Edits to an antibody Fv against an Acetobacter HTH cro/C1-type domain-containing protein

The target is an HTH cro/C1-type domain-containing protein from Acetobacter: MTPDDIKTARQKAGLTQQESADMMRVHLRTWQKWEYGKREMSLGLLEMFLILSREPNVSNDHAADLERETE

The starting Fv, numbered sequentially along each chain, is: VH: QVQLVQSGAEVKKPGASVKVSCKASGYNVTLYATHWVRQAPGQGLEWIGKILEKYNIIHFNQKFEDRATLTVDRSTSTVYMELSSLRSEDTAVYYCAKAQYGYMAYWGQGTTVTVSS VL: DIQMTQSPSSLSASVGDRVTITCRTSGNINNELAWYQQKPGKAPKLLIYNANTLQDAVPSRFSGSGSGTDYTLTISSLQPEDFATYYCQHYELNPDTFGGGTKVEIK

A model of the two together, with the target as the first chain:
Amino acid sequence: MTPDDIKTARQKAGLTQQESADMMRVHLRTWQKWEYGKREMSLGLLEMFLILSREPNVSNDHAADLERETE
Amino acid sequence: QVQLVQSGAEVKKPGASVKVSCKASGYNVTLYATHWVRQAPGQGLEWIGKILEKYNIIHFNQKFEDRATLTVDRSTSTVYMELSSLRSEDTAVYYCAKAQYGYMAYWGQGTTVTVSS
Amino acid sequence: DIQMTQSPSSLSASVGDRVTITCRTSGNINNELAWYQQKPGKAPKLLIYNANTLQDAVPSRFSGSGSGTDYTLTISSLQPEDFATYYCQHYELNPDTFGGGTKVEIK
């Protein structure tokens, strides 16, 4: 995954770099190394980020939120 | 047609609290960050904080962390900003804004809060 | 925290002038910078996001450029409705911060 792909995924999720790092339970510097191309982010890690940013582990009430989106 | 409509002007005494509402329409208010920004007379823009309910995120400028509260009422699509222990330097216009990918694409009309003895 | 230094704090210009406003940051914000226009008594209006992307319905005389820590808003030919205060803002890291603003006045 390219640094630009990682940045695009984060921006589409609406998260800052710190918020993304917190969600993945990594240090901010680790996330920045991924986004700046200083460390490769594995496909599995990016898939985990996309899963968490689409369906965060906050509650079972996300079905109600999806219904509101279709209004 | 995204729209943010704020509550009316407030006049408060020092030490009181103010609660400004921001009613969102045209989108799901829980899926996008709502930012709060204020502007004292003749001054620049000052970021207060944001709430993004989807991820249970509430962040504040450290200056306001002890006095500010952000909440969302899903049933009315309304975001609230409450500021306690008001001082004269809190006199400002308070704006809410909808973030689009972090930047503030849509703004409320502003709420004037005046704190005076 | 990322510090935002906006310059100049004010400038005087005539209709038709090319106007340039700069925003410098204390650390790399990776093009996560927006520009806003504000007229007296009005809410700010988004002009440009991601450093160089023009918001819908904003005139093409506005453009953004720069990268890393140095960013520029350019108005290619100043119009009467462009006399306003302009702010930069970053959104890559917490907390968000605004530049101090640039007031563009009639010369």
């Amino acid at each position: 995954m390219t640094p630009d792909d990682i940045k695009t995924a984060r921006q589409k999720a609406g998260l800052t770099q710190q918020e993304s790092a917190d969600m993945m339970r990594v240090h901010l510097r680790t996330w920045q190394k991924w986004e700046y191309g200083k460390r490769e982010m594995s496909l599995g890690l990016l898939e985990m980020f996309l899963i968490l940013s689409r369906e965060p582990n906050v509650s079972n009430d996300h079905a109600a939120d999806l219904e509101r989106e279709t209004e | 047609q995204v729209q943010l409509v704020q509550s009316g002007a407030e006049v408060k005494k020092p030490g009181a609290s103010v609660k400004v509402s921001c009613k969102a329409s045209g989108y799901n208010v829980t899926l996008y960050a709502t930012h709060w920004v204020r502007q004292a007379p003749g001054q620049g823009l000052e970021w207060i904080g944001k709430i993004l309910e989807k991820y249970n995120i509430i962040h504040f400028n450290q200056k306001f962390e002890d006095r500010a509260t952000l909440t969302v009422d899903r049933s009315t699509s309304t975001v609230y900003m409450e500021l306690s222990s008001l001082r004269s330097e809190d006199t400002a216009v308070y704006y809410c804004a909808k973030a689009q990918y972090g930047y503030m694409a849509y703004w409320g009309q502003g709420t004037t809060v005046t704190v005076s003895s | 925290d990322i510090q935002m230094t906006q310059s100049p704090s004010s400038l005087s210009a005539s209709v038709g002038d090319r106007v340039t406003i700069t925003c410098r940051t204390s650390g790399n914000i990776n093009n996560e910078l927006a520009w806003y226009q504000q007229k007296p008594g009005k809410a700010p209006k988004l002009l440009i996001y991601n450093a160089n992307t023009l918001q819908d319905a904003v005139p093409s005389r506005f453009s953004g450029s720069g990268s890393g820590t140095d960013y520029t808003l350019t108005i290619s030919s100043l119009q009467p409705e462009d006399f306003a205060t302009y702010y930069c803002q970053h959104y890559e890291l917490n907390p968000d911060t605004f530049g101090g603003g640039t007031k563009v006045e009639i010369k």

All structures and binding effects described here are computed, and none has been measured.

The first candidate changes VL glutamate 92 to asparagine, and the modelled interaction gets stronger. In CDR-L3, the glutamate hydrogen bonds to target Gln17 and Tyr36 but lies close to target Glu35. Asparagine keeps only the backbone hydrogen bond with Gln17, so relief of charge repulsion probably outweighs the lost contacts. This candidate becomes the running best.

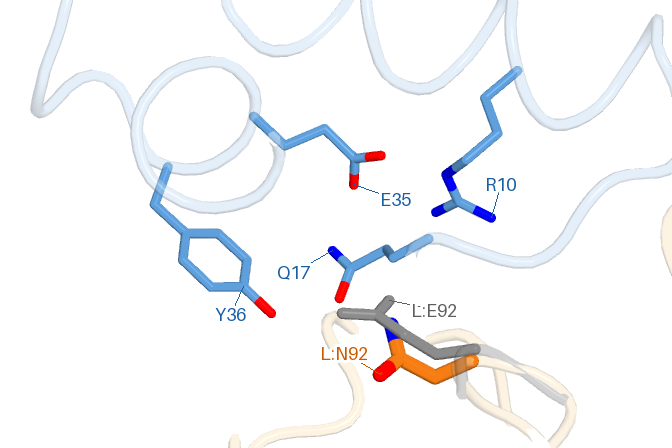
VL glutamate 92 to asparagine near target Gln17, Glu35 and Tyr36, with the old side chain gray, the new one orange and target residues blue. Each close-up shows one of several predicted models, with close polar atoms joined by dashes; some don't hold up in repeat predictions, and the text doesn't count them.

Changing VH leucine 52 to phenylalanine, in CDR-H2, is favored by the calculation. Leucine only grazes target Gly14 and Leu15, whereas the larger ring rests against Gly14. Glycine leaves its backbone exposed, which may suit a flat aromatic face. The edit is carried forward.

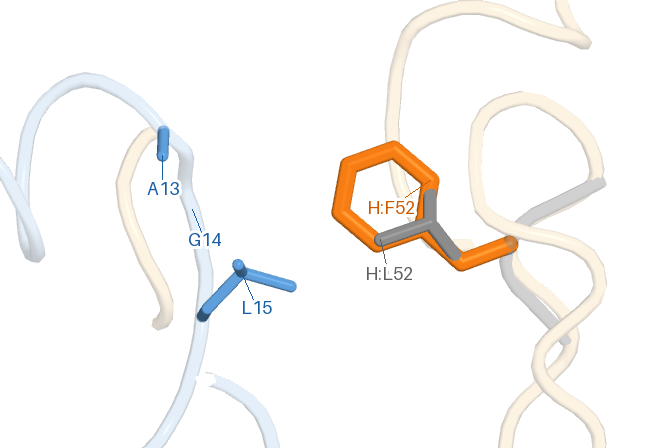
VH leucine 52 to phenylalanine near target Gly14 and Leu15, with the old binder laid onto the new pose.

VH tyrosine 101 to glutamate, in CDR-H3, is predicted to be tolerated, without gain. Both side chains lie against target Gln11 and Lys12, so this contact apparently needs no ring. The running best keeps tyrosine.

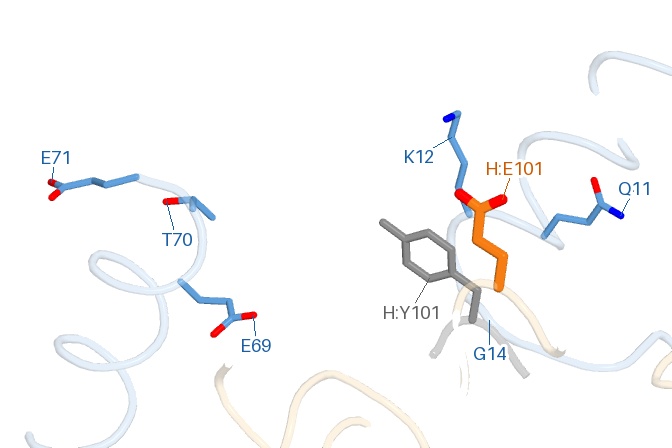
VH tyrosine 101 to glutamate beside target Gln11 and Lys12.

The next candidate combines VH tyrosine 55 to arginine, tyrosine 101 to alanine and tyrosine 106 to tryptophan with VL glutamate 32 to histidine. The predicted effect is strongly negative, and no reliable pose emerges. In the running best, VH Tyr55 hydrogen bonds to the backbone of target Ala13 and Ser53, VH Tyr101 covers target Gln11 and Lys12, and VL Glu32 forms a salt bridge with target Arg10. Disturbing any of these could matter, while VH Tyr106 has no lasting contact to lose.

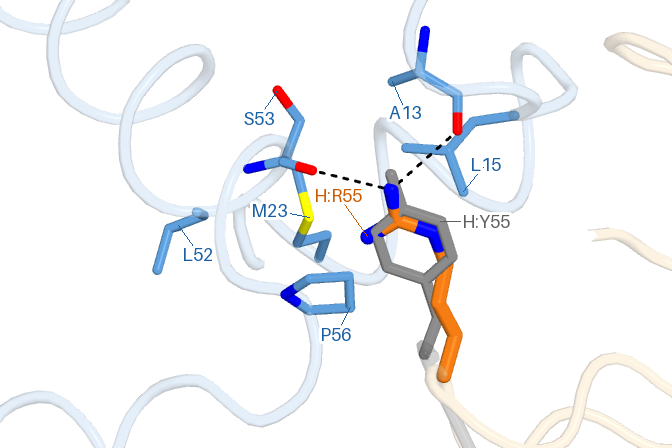
VH tyrosine 55 to arginine, with target Ala13, Leu15, Met23 and Ser53.

With VL tyrosine 91 to glutamine, the modelled interaction is essentially unchanged. Both residues only brush the target around Thr16. Some neighboring contacts disappear at little apparent cost, including a hydrogen bond from VL Asn94 to target Thr16. The edit is not kept.

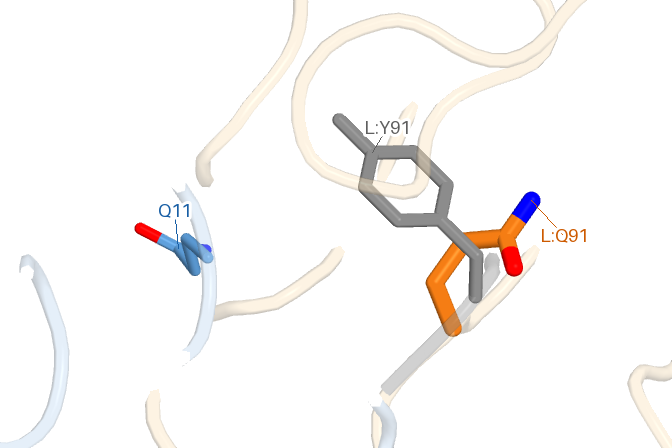
VL tyrosine 91 to glutamine near target Gln11.

VH tyrosine 55 to threonine is disfavored by the calculation. Tyrosine lies against target Ala13, Leu15, Met23 and Ser53, whereas threonine reaches only Leu15 and makes neither backbone hydrogen bond. It seems too short for this site, and new packing between VH Lys54 and target Arg54 does not compensate.

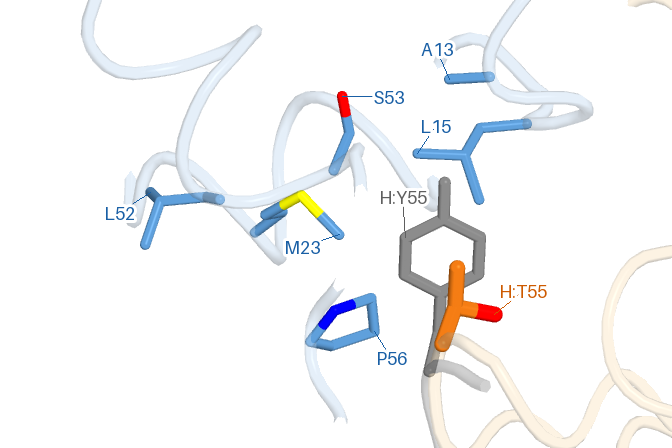
VH tyrosine 55 to threonine among target Ala13, Leu15, Met23 and Ser53.

When VH threonine 30 to isoleucine and tyrosine 101 to phenylalanine are joined by VL asparagine 92 to serine, the modelled interaction gets weaker. VH position 30 still makes no steady contact, and the phenylalanine still meets target Gln11 and Lys12. Serine keeps the backbone bond with target Gln17 but no longer packs against it. That loss may contribute, although no edit is tested alone.

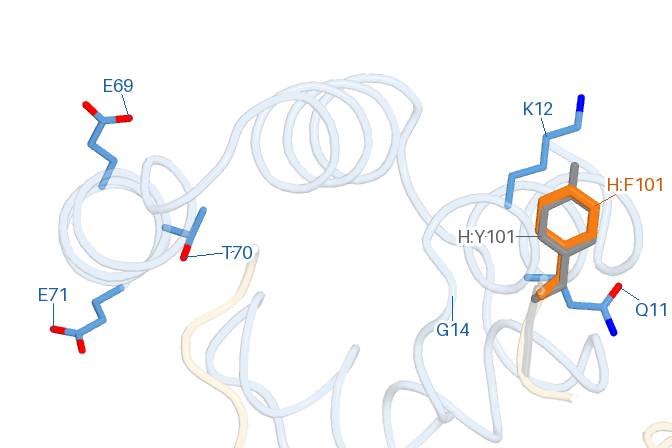
VH tyrosine 101 to phenylalanine beside target Gln11 and Lys12.

A candidate with VH tyrosine 55 to histidine, VH tyrosine 101 to glutamate and VL glutamate 32 to aspartate is predicted to be advantageous. Histidine gives up target Ala13 but retains Leu15, Met23 and the bond to Ser53, and CDR-H2 gains contacts with target Asn57. VH Glu101 now forms a salt bridge with target Lys12, and VL Asp32 pairs with both Lys7 and Arg10, although VH Phe52 leaves target Gly14. Better charge pairing may help, but the glutamate alone was neutral earlier, and credit belongs to the set. This is the new running best.

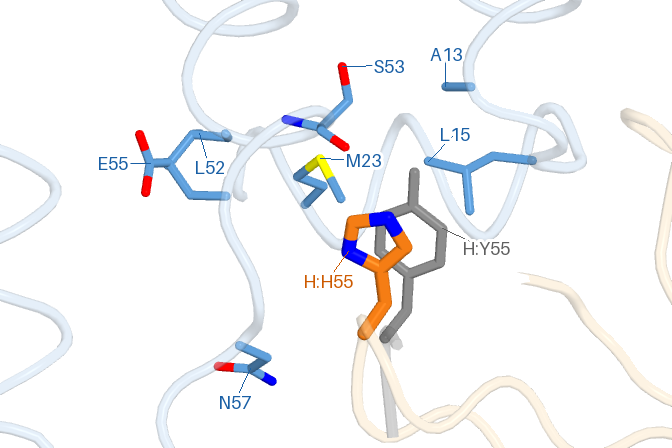
VH tyrosine 55 to histidine near target Leu15, Met23, Ser53 and Asn57.

Combining VH histidine 55 to aspartate and glutamate 101 to glutamine with VL tyrosine 91 to phenylalanine and asparagine 94 to phenylalanine is predicted to be severely damaging. No dependable pose remains to explain why. The edits remove the ring against target Leu15 and Met23, the charge facing Lys12 and the amide bonded to Thr16, and their effects cannot be separated.

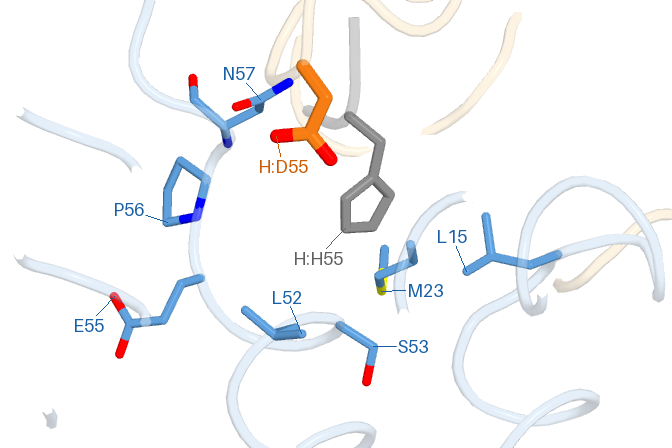
VH histidine 55 to aspartate near target Leu15, Met23 and Ser53, with the variant laid onto the earlier design's pose.

For VL asparagine 94 to lysine, the predicted effect is negative. Asparagine sits against target Thr16 and hydrogen bonds to it, while lysine makes only glancing contact. A long, charged side chain appears to fit this spot less well than a compact polar one.

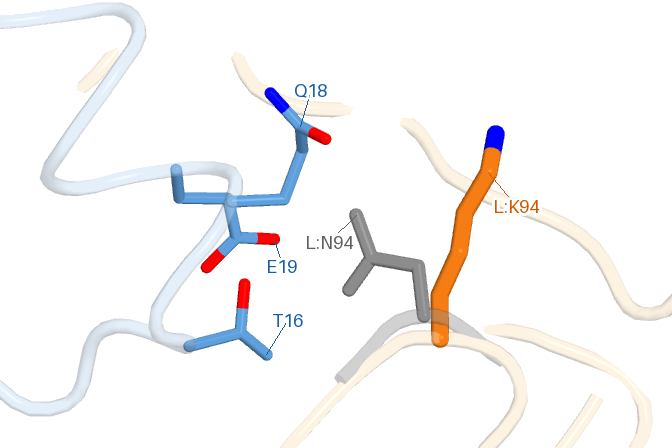
VL asparagine 94 to lysine near target Thr16, Gln18 and Glu19.

VL asparagine 92 to tyrosine makes the modelled interaction far weaker and leaves the pose uncertain. Asparagine lies close against target Gln17, with their backbones hydrogen bonded. A bulky ring may prevent so close an approach.

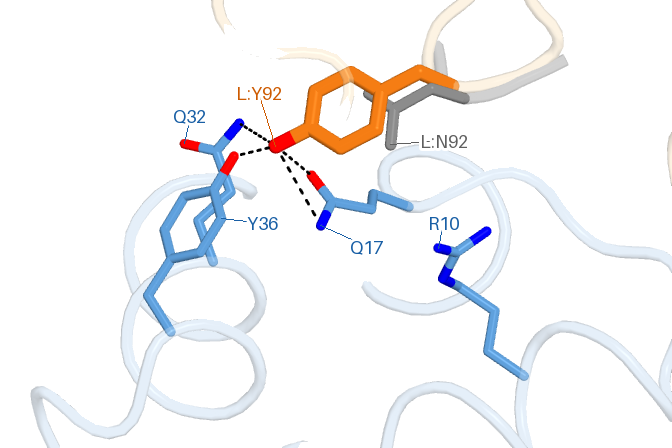
VL asparagine 92 to tyrosine, with target Arg10, Gln17, Gln32 and Tyr36.

Returning VH histidine 55 to tyrosine and glutamate 101 to tyrosine, together with VL aspartate 96 to leucine, has a neutral predicted effect. The pose shifts, restoring contacts with target Ala13 and Gly14 and adding a hydrogen bond from VL Asn94 to target Glu19. The Lys12 salt bridge and Asn57 contacts are lost, and the leucine merely grazes target Thr16. These exchanges seem to balance, and the running best stands.

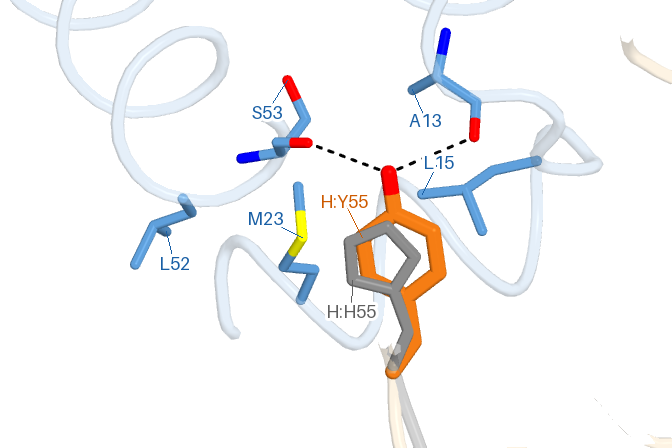
VH histidine 55 to tyrosine near target Ala13, Leu15 and Ser53, with the old binder laid onto the new pose.

The calculation disfavors a candidate carrying VH phenylalanine 52 to tyrosine and histidine 59 to serine, plus VL aspartate 32 to threonine and asparagine 94 to threonine. The tyrosine adds a hydrogen bond to the backbone of target Ala13, VL Thr94 preserves the bond to Thr16, and VL Asn92 gains bonds to Arg10 and Gln17. However, VH Ser59 loses the histidine's bond to target Glu19, and VL Thr32 cannot form salt bridges with Lys7 and Arg10. The losses at these charged residues plausibly outweigh the gains.

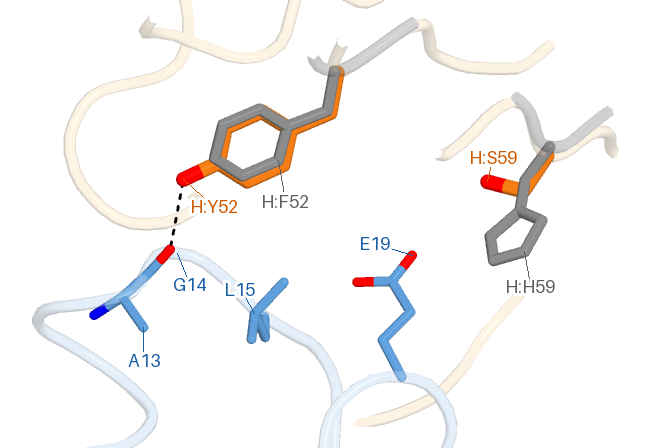
VH phenylalanine 52 to tyrosine and histidine 59 to serine near target Ala13, Leu15 and Glu19.

VL tyrosine 91 to histidine is predicted to be tolerated. Like the tyrosine, histidine only skims target Arg10 and Thr16, and it also brushes Leu15. The pose shifts and CDR-H2 loses some contacts with target Ser53 and Asn57, but the net effect is negligible. The edit is not adopted.

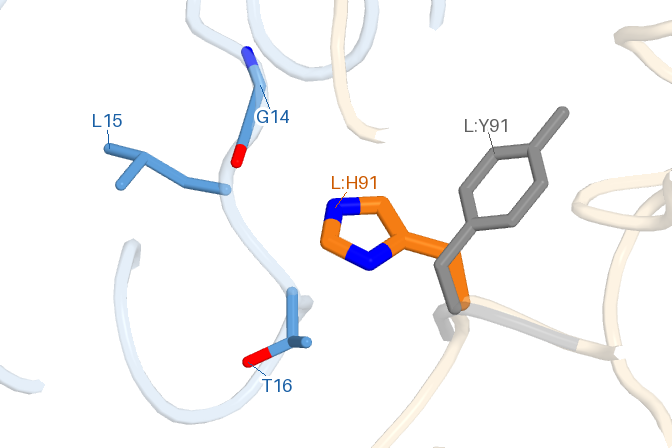
VL tyrosine 91 to histidine near target Leu15 and Thr16, with the old binder laid onto the new pose.

With VH asparagine 56 to glycine and VL asparagine 31 to glycine, glutamine 55 to glutamate and aspartate 96 to leucine, the modelled interaction gets stronger. The contacts do not explain this gain. VH Gly56 loses the packing against target Asn57, and the other edited residues touch the target faintly or not at all. VL Asp32 gains a hydrogen bond to target Gln11 but loses its salt bridge with Lys7, while VL Asn50 and Asn94 lose their bonds to Gln11 and Thr16. The glycines might ease loop geometry. All four edits pass into the running best.

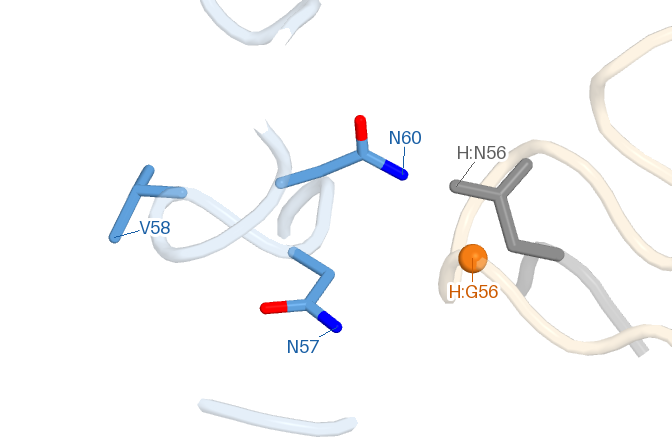
VH asparagine 56 to glycine near target Asn57.

VH leucine 31 to arginine, in CDR-H1, makes no appreciable difference to the modelled interaction. Neither side chain has a lasting contact with the target, so the added charge apparently finds no partner. Leucine stays.

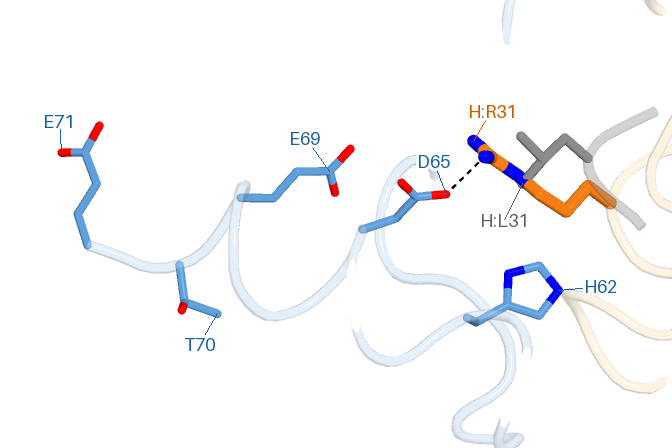
VH leucine 31 to arginine, with target Asp65, Glu69 and Glu71.

VH glutamate 101 to leucine is strongly disfavored by the calculation. Leucine still lies against target Gln11 and Lys12, and VL Asn50 regains its bond to Gln11, but the Lys12 salt bridge is gone. Since uncharged tyrosine matched glutamate in an earlier background, charge may not be the whole explanation. A wholly nonpolar side chain may suit these polar neighbors poorly.

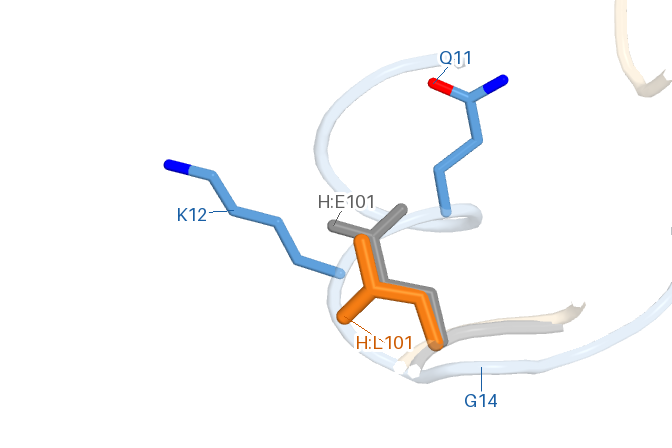
VH glutamate 101 to leucine beside target Gln11 and Lys12, with the old binder laid onto the new pose.

For VH lysine 54 to aspartate and glutamate 101 to glutamine, combined with VL asparagine 92 to glutamine and leucine 93 to alanine, the predicted effect is sharply negative. No trustworthy pose is found. In the running best, VH Lys54 engages target Ser53, Arg54 and Asn57, VH Glu101 pairs with Lys12, VL Asn92 holds Gln17, and VL Leu93 packs against Leu28. With all of them altered, no single cause can be assigned.

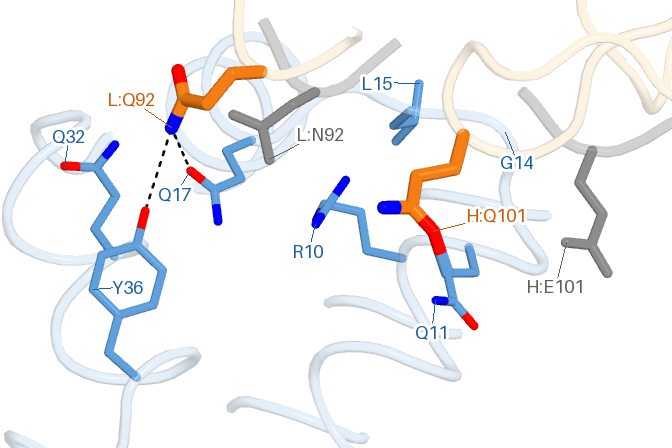
VL asparagine 92 to glutamine and VH glutamate 101 to glutamine, with target Arg10, Gln11 and Gln17.

The best design overall is thus the candidate that introduced the two glycines. It carries VH Phe52, His55, Gly56 and Glu101 with VL Gly31, Asp32, Glu55, Asn92 and Leu96. Its modelled interface is confident, and the calculation favors it over the start by a wide margin.

Its sequence is: VH: QVQLVQSGAEVKKPGASVKVSCKASGYNVTLYATHWVRQAPGQGLEWIGKIFEKHGIIHFNQKFEDRATLTVDRSTSTVYMELSSLRSEDTAVYYCAKAQEGYMAYWGQGTTVTVSS VL: DIQMTQSPSSLSASVGDRVTITCRTSGNINGDLAWYQQKPGKAPKLLIYNANTLEDAVPSRFSGSGSGTDYTLTISSLQPEDFATYYCQHYNLNPLTFGGGTKVEIK

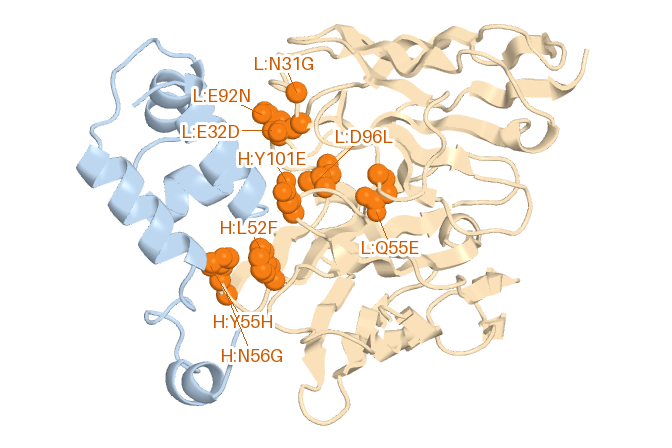
The final complex, with the target pale blue, the binder pale orange and side chains that differ from the start as orange spheres.

Against this target, the predictions favor a CDR-H2 with phenylalanine at VH 52, beside target Gly14 and Leu15, and a polar ring, histidine or tyrosine, at VH 55, against Met23 and Ser53. They favor glutamate at VH 101 facing target Lys12, with tyrosine acceptable in earlier backgrounds, and a compact, neutral asparagine at VL 92 against Gln17. Every improved design also keeps an acid at VL 32 for target Arg10, VH Lys50 and His59 for Glu19, VH Lys54 for the Ser53 backbone and VL Leu93 for Leu28, although these roles are not tested singly. VL 91 and VH 31 accept the substitutions tried alone, without gain. The predictions argue against an acid or a bulky ring at VL 92, a short side chain at VH 55, leucine at VH 101 and lysine at VL 94.